# Reshaping a nanobody against a GCN5-related N-acetyltransferase

The starting design is a 121-residue nanobody set against a GCN5-related N-acetyltransferase from Alteromonadales. Every structure and binding outcome here is a computer prediction, not a measurement.

Target sequence: MNIVETERLSIREITKEDAQALASVLADPIVMKYSTVGVHSKAQIMNYIGNCQQQYELHGYGHWAIYNSLSGEFVGVCGLNKHDLDAIDVIHINYRLAANQQGKGYAVESTLGLLGFAKNSLKIDVVYALIEPENTSSVNVVNRTGFEFVKSSLFRGFKIDVYHVVL

Starting nanobody: QWQLVESGGGLVQAGGSLRLSCTASGFTISDFGAGWYRQTAGNEREWVAWILTNGRTNYADSVKGRFTISRDNAKNTVYLQMNSLKPEDTAVYYCAADFDGGSPFGGYTYWGQGTPVTVSS

Folding the sequences together gives this model.
Amino acid sequence: MNIVETERLSIREITKEDAQALASVLADPIVMKYSTVGVHSKAQIMNYIGNCQQQYELHGYGHWAIYNSLSGEFVGVCGLNKHDLDAIDVIHINYRLAANQQGKGYAVESTLGLLGFAKNSLKIDVVYALIEPENTSSVNVVNRTGFEFVKSSLFRGFKIDVYHVVL
Amino acid sequence: QWQLVESGGGLVQAGGSLRLSCTASGFTISDFGAGWYRQTAGNEREWVAWILTNGRTNYADSVKGRFTISRDNAKNTVYLQMNSLKPEDTAVYYCAADFDGGSPFGGYTYWGQGTPVTVSS
Repeated sequence: MNIVETERLSIREITKEDAQALASVLADPIVMKYSTVGVHSKAQIMNYIGNCQQQYELHGYGHWAIYNSLSGEFVGVCGLNKHDLDAIDVIHINYRLAANQQGKGYAVESTLGLLGFAKNSLKIDVVYALIEPENTSSVNVVNRTGFEFVKSSLFRGFKIDVYHVVL
Repeated sequence: QWQLVESGGGLVQAGGSLRLSCTASGFTISDFGAGWYRQTAGNEREWVAWILTNGRTNYADSVKGRFTISRDNAKNTVYLQMNSLKPEDTAVYYCAADFDGGSPFGGYTYWGQGTPVTVSS
């Protein structure tokens, strides 16, 4: 199911046909450097797909696949997640781009598309971004997509900066 | 359907040890980042320990060197071995699991119901 179409990107639900493309993200330790969950084996990628499909059924959001609309090339994953952060339930945006797809403005473009979906389709009032301070590419994305810094915090032993945007 | 069930809590003397267990049903725990939080009366829930899908672990400073997190994939269970317990460790302990690794902070978090631990002085 298509979630968002942007100028260059198609964001859609993940299916089993995405498994090999997903490895370029989920099995890459450099791309997954800041993950508190960790890298995925092939078997874990298949379970990840099933879990995403279940989250769509239960909540209407989760992680989605990003493809280039023109070339059909896999770009990465993005989505919305819900966490308890400092005793507050937050809905936060995330993305991870395949290494060869970085530096092309796709993170900004996909983030803006997802914020529109969150506001208009999901009726979400506030979206967060949780970013390690040394992750400068992610900091640049939130600075270009209307997020404001809230505070510094710790999440599972990782230093993070908390950003939000009111929709 | 998807559940985390904690066990192993109870009353223990200061300096003693306890092992908490968290058994997953409906999903495979080794596909998740998983760990433990605790909450004392009147306070916010705090993170204690975490184990990544690749087996790497991390601990809160207050428990580092005393607590050990581990995983038994055959039993679909995550453990927290708590040694050298102090009265300050008294809390309800909650198991948590994040079902994906697409974010630095995982995805949707599943919570257990909690198991109380009391450390007497």

Numbering is sequential along each chain, not by an antibody scheme. The binder's CDR3 loop lies across target strands, with Phe105 against target Leu130, Phe155 and Ile160. Binder Tyr37, Trp47, Trp50, Asn58 and Asp98 gather around target Arg156. Each round mutates the parent, the best binder so far.

## Round 1: D100E

Here's the takeaway for D100E: predicted binding holds steady. In CDR3, Asp100 only grazes target Val37, His40 and His63. The longer glutamate keeps the charge and rests against Val37, without evident benefit, so the parent stays.

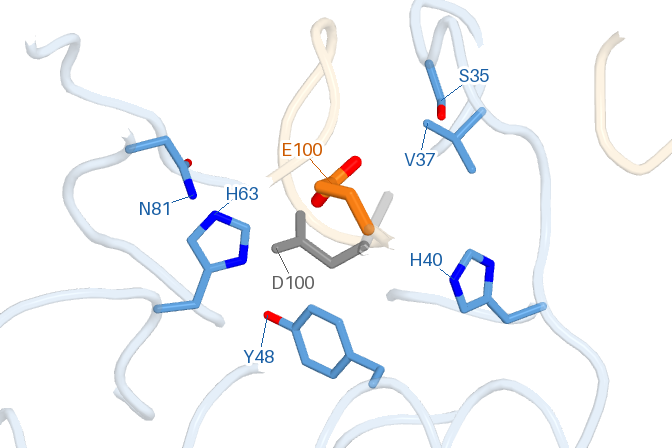
D100E, old side chain gray and new orange, with target Val37, His40 and His63 in blue. Only one of the repeated predictions is pictured each time, with dashes for its possible hydrogen bonds; only those that persist from model to model count as bonds in the text.

## Round 2: T109R

The short version for T109R: worse predicted binding. CDR3's Thr109 skims target Lys82, His83 and Arg156. Arginine forms a salt bridge with target Asp84 but brings positive charge close to Arg156, and that repulsion may outweigh the gain. Threonine stays.

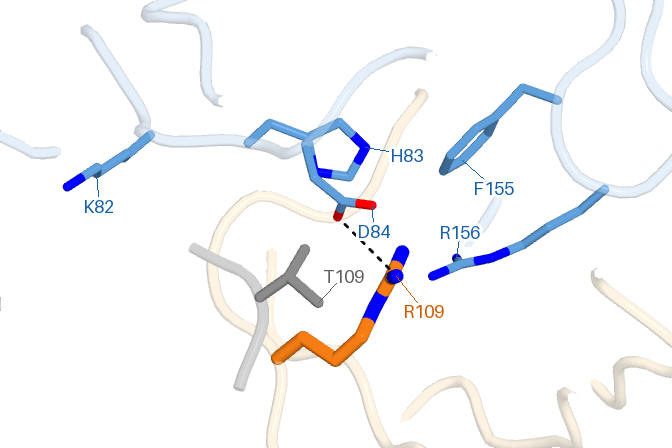
T109R beside target Asp84 and Arg156.

## Round 3: F105L

With F105L on the binder, predicted affinity roughly matches the parent's. Leucine keeps target Leu130 and Phe155, loses Ile160, and hydrogen-bonds through its backbone to target His83. This greasy patch seems to accept a smaller hydrophobe, but the parent is retained.

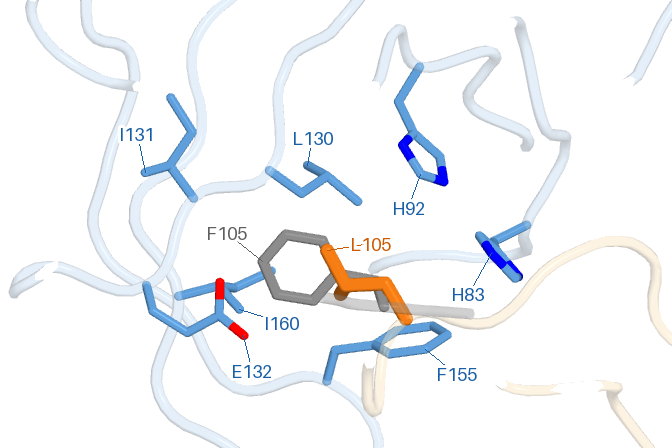
F105L among target Leu130, Phe155 and Ile160.

## Round 4: S103Q/G107T

So, S103Q/G107T versus the parent: they are predicted to bind about equally. In CDR3, residue 103 leaves target Asn94 for Tyr34 and Ser35, hydrogen-bonding to Tyr34's backbone. Residue 107 trades its backbone hydrogen bond to target His83 for contact with His63. These exchanges may cancel, and neither is kept.

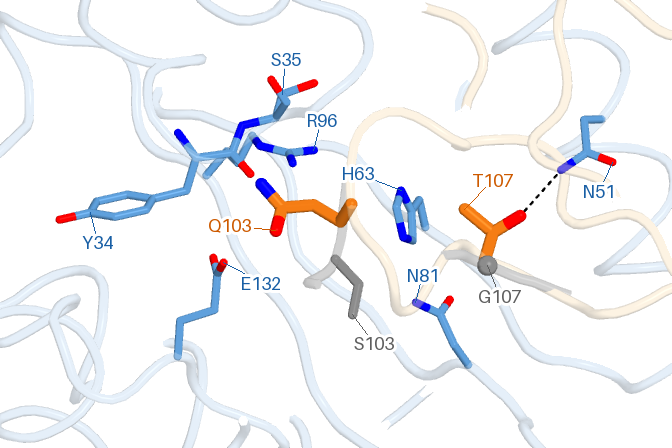
S103Q/G107T near target Tyr34, Ser35 and His63, with the old binder overlaid on the new pose.

## Round 5: D100P/S103Y

Following D100P/S103Y, the modelled complex shows impaired binding. Pro100 meets target Gln44 and Tyr48. Tyr103 leaves target Asn94 for Thr36 and the hydrophobic patch, where binder Phe105 loses target Ile160. Competition for that patch or proline's rigidity could be responsible. Both mutations are dropped.

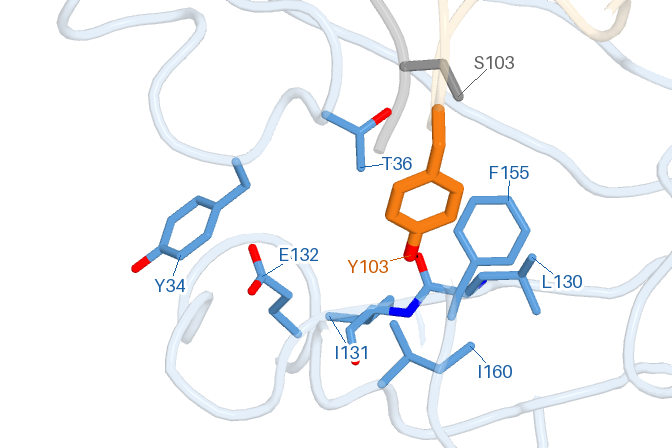
S103Y near target Thr36, Leu130 and Ile160, with the old binder overlaid on the new pose.

## Round 6: T53N

Given T53N, the model expects essentially unaltered binding. In CDR2, asparagine still touches target Val37 but lacks threonine's hydrogen bond to its backbone. That bond appears dispensable here, and the parent stands.

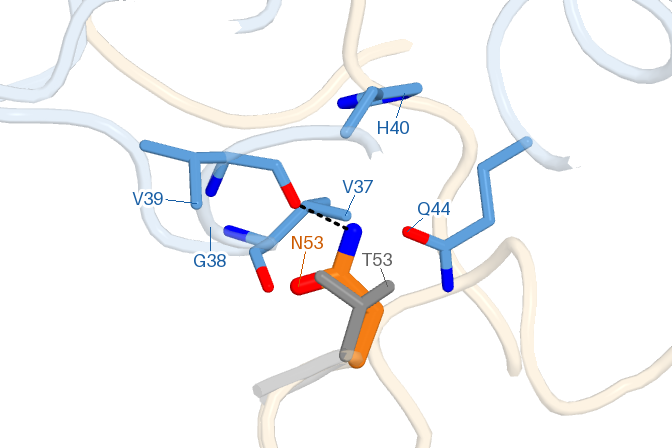
T53N beside target Val37.

## Round 7: F99Q

The takeaway for F99Q: computed binding stays about level. CDR3's Phe99 leans on target Asn51, whereas glutamine lies against target Asn47 and Tyr48 and hydrogen-bonds to Gln44's backbone. These helix contacts may compensate for the lost ring. The mutation is not kept.

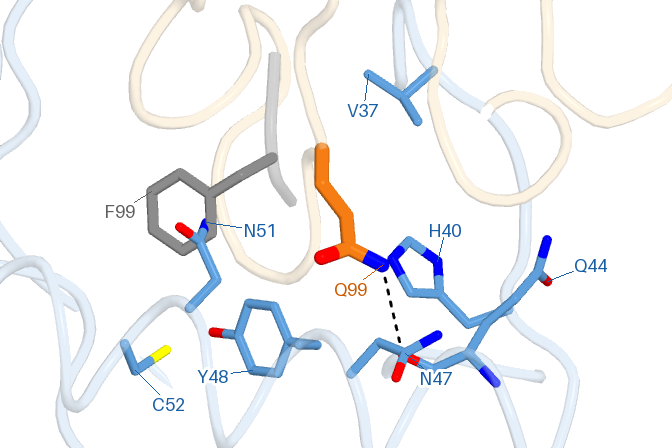
F99Q alongside target Gln44, Asn47, Tyr48 and Asn51.

## Round 8: F99E/T109S

In short, F99E/T109S is predicted to weaken binding. Glu99 touches target Tyr48 instead of Asn51, Ser109 gains a hydrogen bond to target His83, and binder Asp31 loses its bond to target Asn47. Partly burying a charge may be costly, but either mutation could be responsible. Both are discarded.

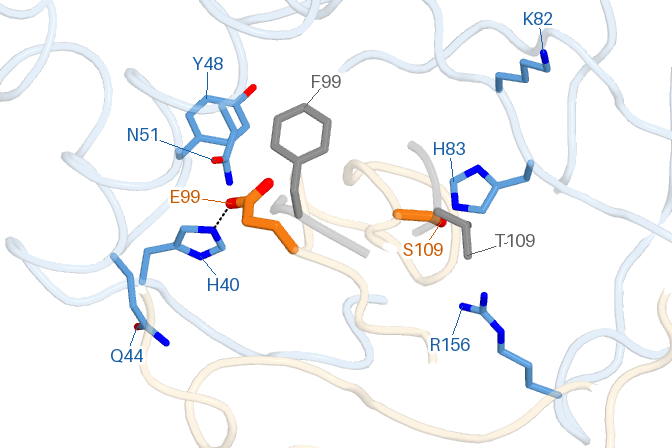
F99E/T109S with target Tyr48, Asn51 and His83.

## Round 9: F99Y/G102Y

With F99Y/G102Y on the binder, expected affinity is about the parent's. Tyr99 keeps target Asn51 and adds hydrogen bonds to His40 and the helix backbone. In CDR3, Tyr102 retains glycine's backbone bond to target Arg96 while its ring meets His63, Val77, Asn94 and Arg96. The richer contacts do not explain the flat result, and the parent stays.

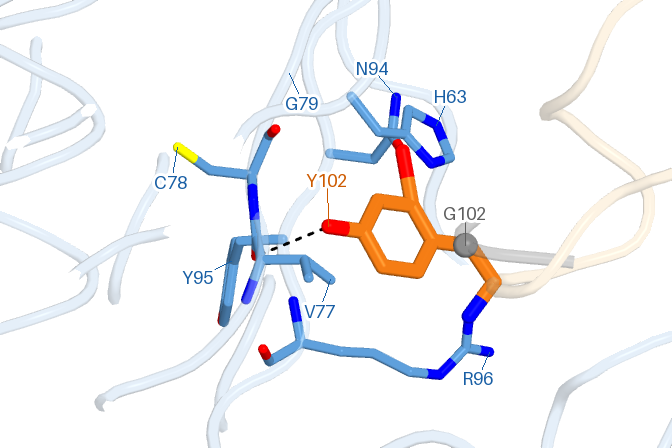
G102Y among target His63, Val77, Asn94 and Arg96.

## Round 10: F99T

So, F99T versus the parent: the variant is predicted to bind more weakly. Threonine loses target Asn51 and finds no stable partner. The pose shifts, and binder Trp2 also loses Asn51. Since glutamine is tolerated, threonine may simply be too short to reach the helix. Phenylalanine remains.

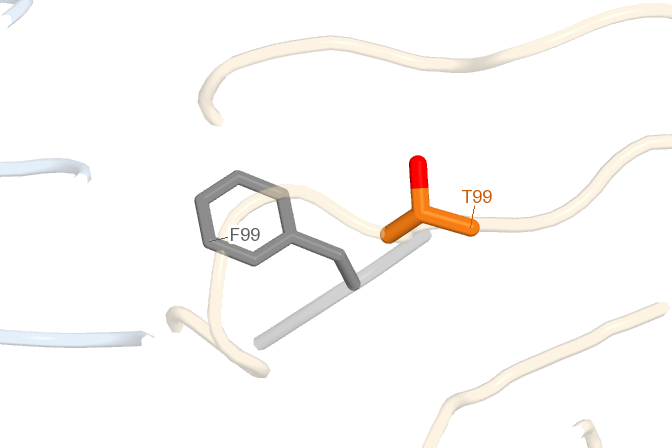
F99T, with the old binder overlaid on the new pose and no target residue close enough to draw.

## Round 11: D100V

Following D100V, the complex shows poorer predicted binding. Valine presses against target Tyr48 and His63, while binder Gly102's backbone hydrogen bond switches from target Arg96 to Thr36. With glutamate tolerated, this position may prefer a polar, less constraining residue. Aspartate stays.

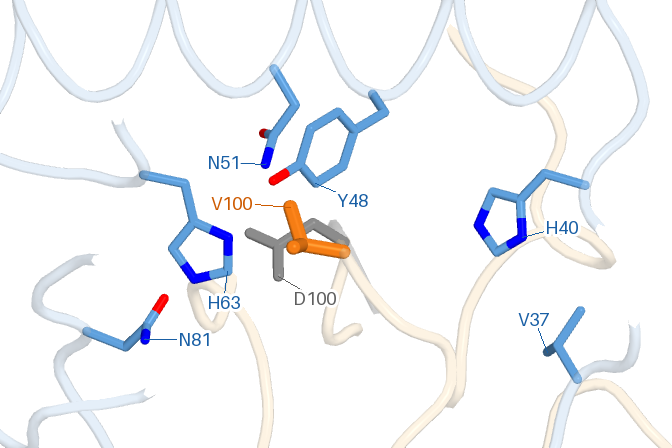
D100V against target Tyr48 and His63.

## Round 12: F32W/P104K

Given F32W/P104K, the model expects improved binding. In CDR1, the larger Trp32 rests on target Asn51, which phenylalanine only brushes. In CDR3, Lys104 gives up proline's contact with target Tyr34 and backbone bonds to Thr36, but lies against Thr36 and Phe158 and forms a salt bridge with Glu132. Fuller packing and charge pairing could each help, though neither is isolated. This variant becomes the parent.

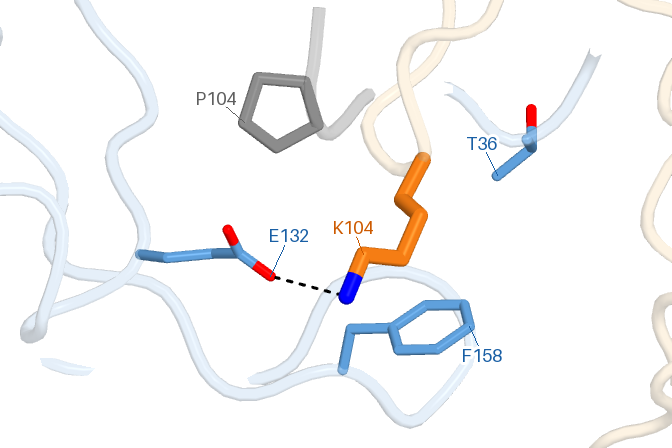
P104K with target Thr36, Glu132 and Phe158, the old binder overlaid on the new pose.

## Round 13: F105Y

Here's the takeaway for F105Y: predicted binding deteriorates. Phe105 now touches target Glu132, Phe155 and Ile160. Tyrosine swaps Phe155 for Leu130 and adds a backbone bond to target His83. Its hydroxyl may be poorly accommodated in a largely nonpolar patch, and the mutation is dropped.

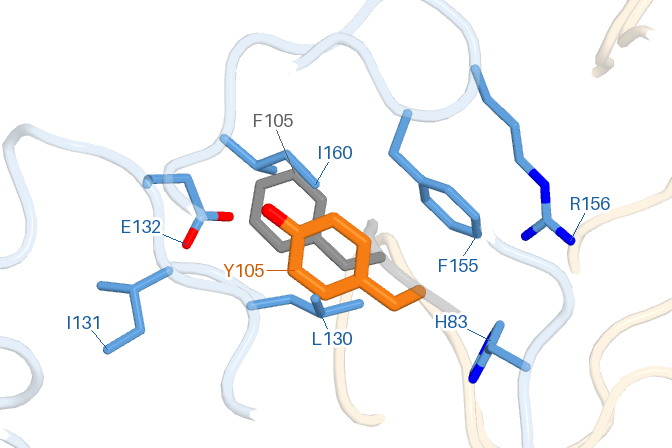
F105Y among target Leu130, Glu132, Phe155 and Ile160.

## Round 14: Y108S

The short version for Y108S: better predicted binding. CDR3's Tyr108 lies against target Gln55, whereas serine nestles beside target Lys82 and hydrogen-bonds to its backbone. Binder framework residues Arg45 and Trp111 also reach target Asp84, the arginine through a salt bridge. Removing bulk may let the binder settle closer to this strand. Y108S joins the parent.

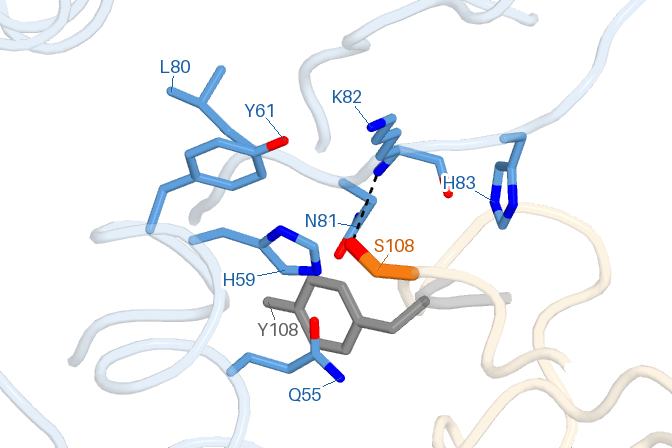
Y108S near target Gln55 and Lys82.

## Round 15: G102Y

With G102Y on the binder, predicted affinity rises above the parent's. Glycine's backbone bonds to target Ser35 and Thr36 give way to a ring lodged among target Met32, His63, Val77, Asn94, Tyr95 and Arg96. Tyr102 also hydrogen-bonds to Asn94 and, through its backbone, Arg96.

Filling this pocket plausibly explains the gain, and G102Y is carried forward. The same mutation brings no gain in round 9, alongside F99Y on an earlier parent, so its value appears to depend on context.

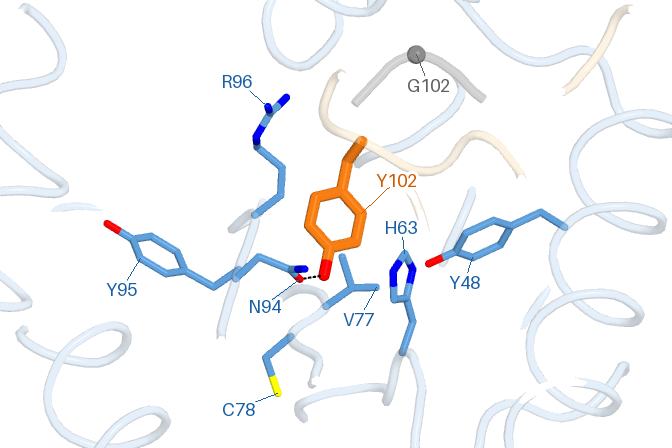
G102Y among target His63, Val77, Asn94 and Arg96, with the old binder overlaid on the new pose.

## Round 16: T109N

So, T109N versus the parent: the variant is predicted to bind far more weakly. Thr109 now pairs backbones with target Lys82 and hydrogen-bonds to His83 and Arg156. Asparagine loses the His83 bond while keeping the others, and binder Trp2 and Asp100 also lose contacts. Threonine's branched, strand-favoring shape may help position this segment. The parent stays.

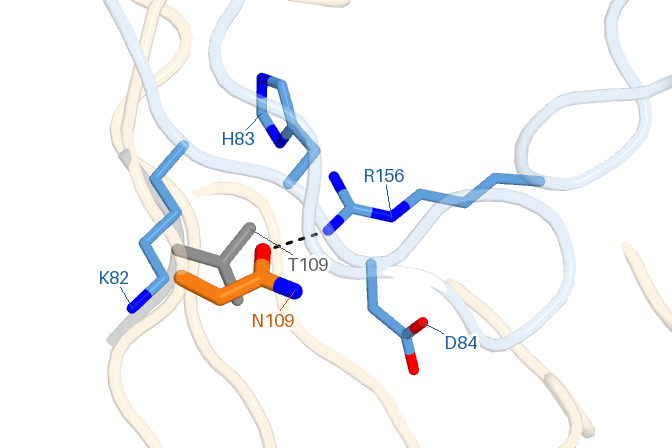
T109N beside target Lys82, His83 and Arg156.

## The resulting design

The best design carries F32W/G102Y/P104K/Y108S. It is predicted to bind far better than the start, with a confidently modelled interface.

Final nanobody: QWQLVESGGGLVQAGGSLRLSCTASGFTISDWGAGWYRQTAGNEREWVAWILTNGRTNYADSVKGRFTISRDNAKNTVYLQMNSLKPEDTAVYYCAADFDGYSKFGGSTYWGQGTPVTVSS

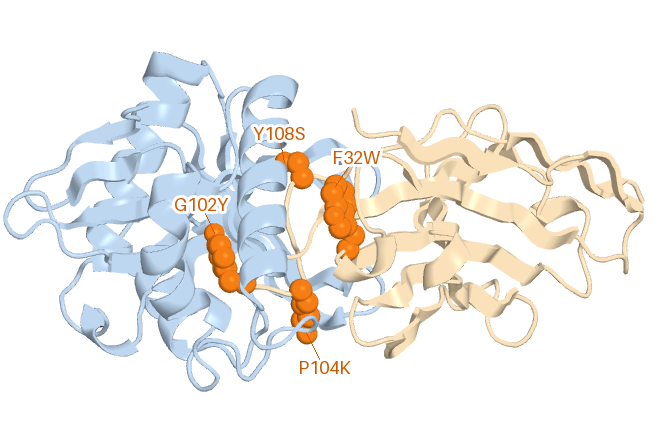
The whole final complex, target pale blue and binder pale orange, with side chains changed by F32W/G102Y/P104K/Y108S as orange spheres.

## What this target wants

The predictions favor an interface led by CDR3: tyrosine at 102 in the pocket by target Val77 and Asn94, a nonpolar side chain at 105, and small, polar Ser108 with Thr109 along target Lys82 and His83. They favor Trp32 and Lys104 as a pair, facing target Asn51 and Glu132 respectively. Binder position 99 seems to need enough length to reach the target helix. Binder Asp98 and its aromatic neighbors surround target Arg156 at both start and finish, though no mutation tests them.

The predictions disfavor threonine at 99, valine at 100, tyrosine at 105, positive charge at 109 beside target Arg156 and, most sharply, asparagine in place of Thr109.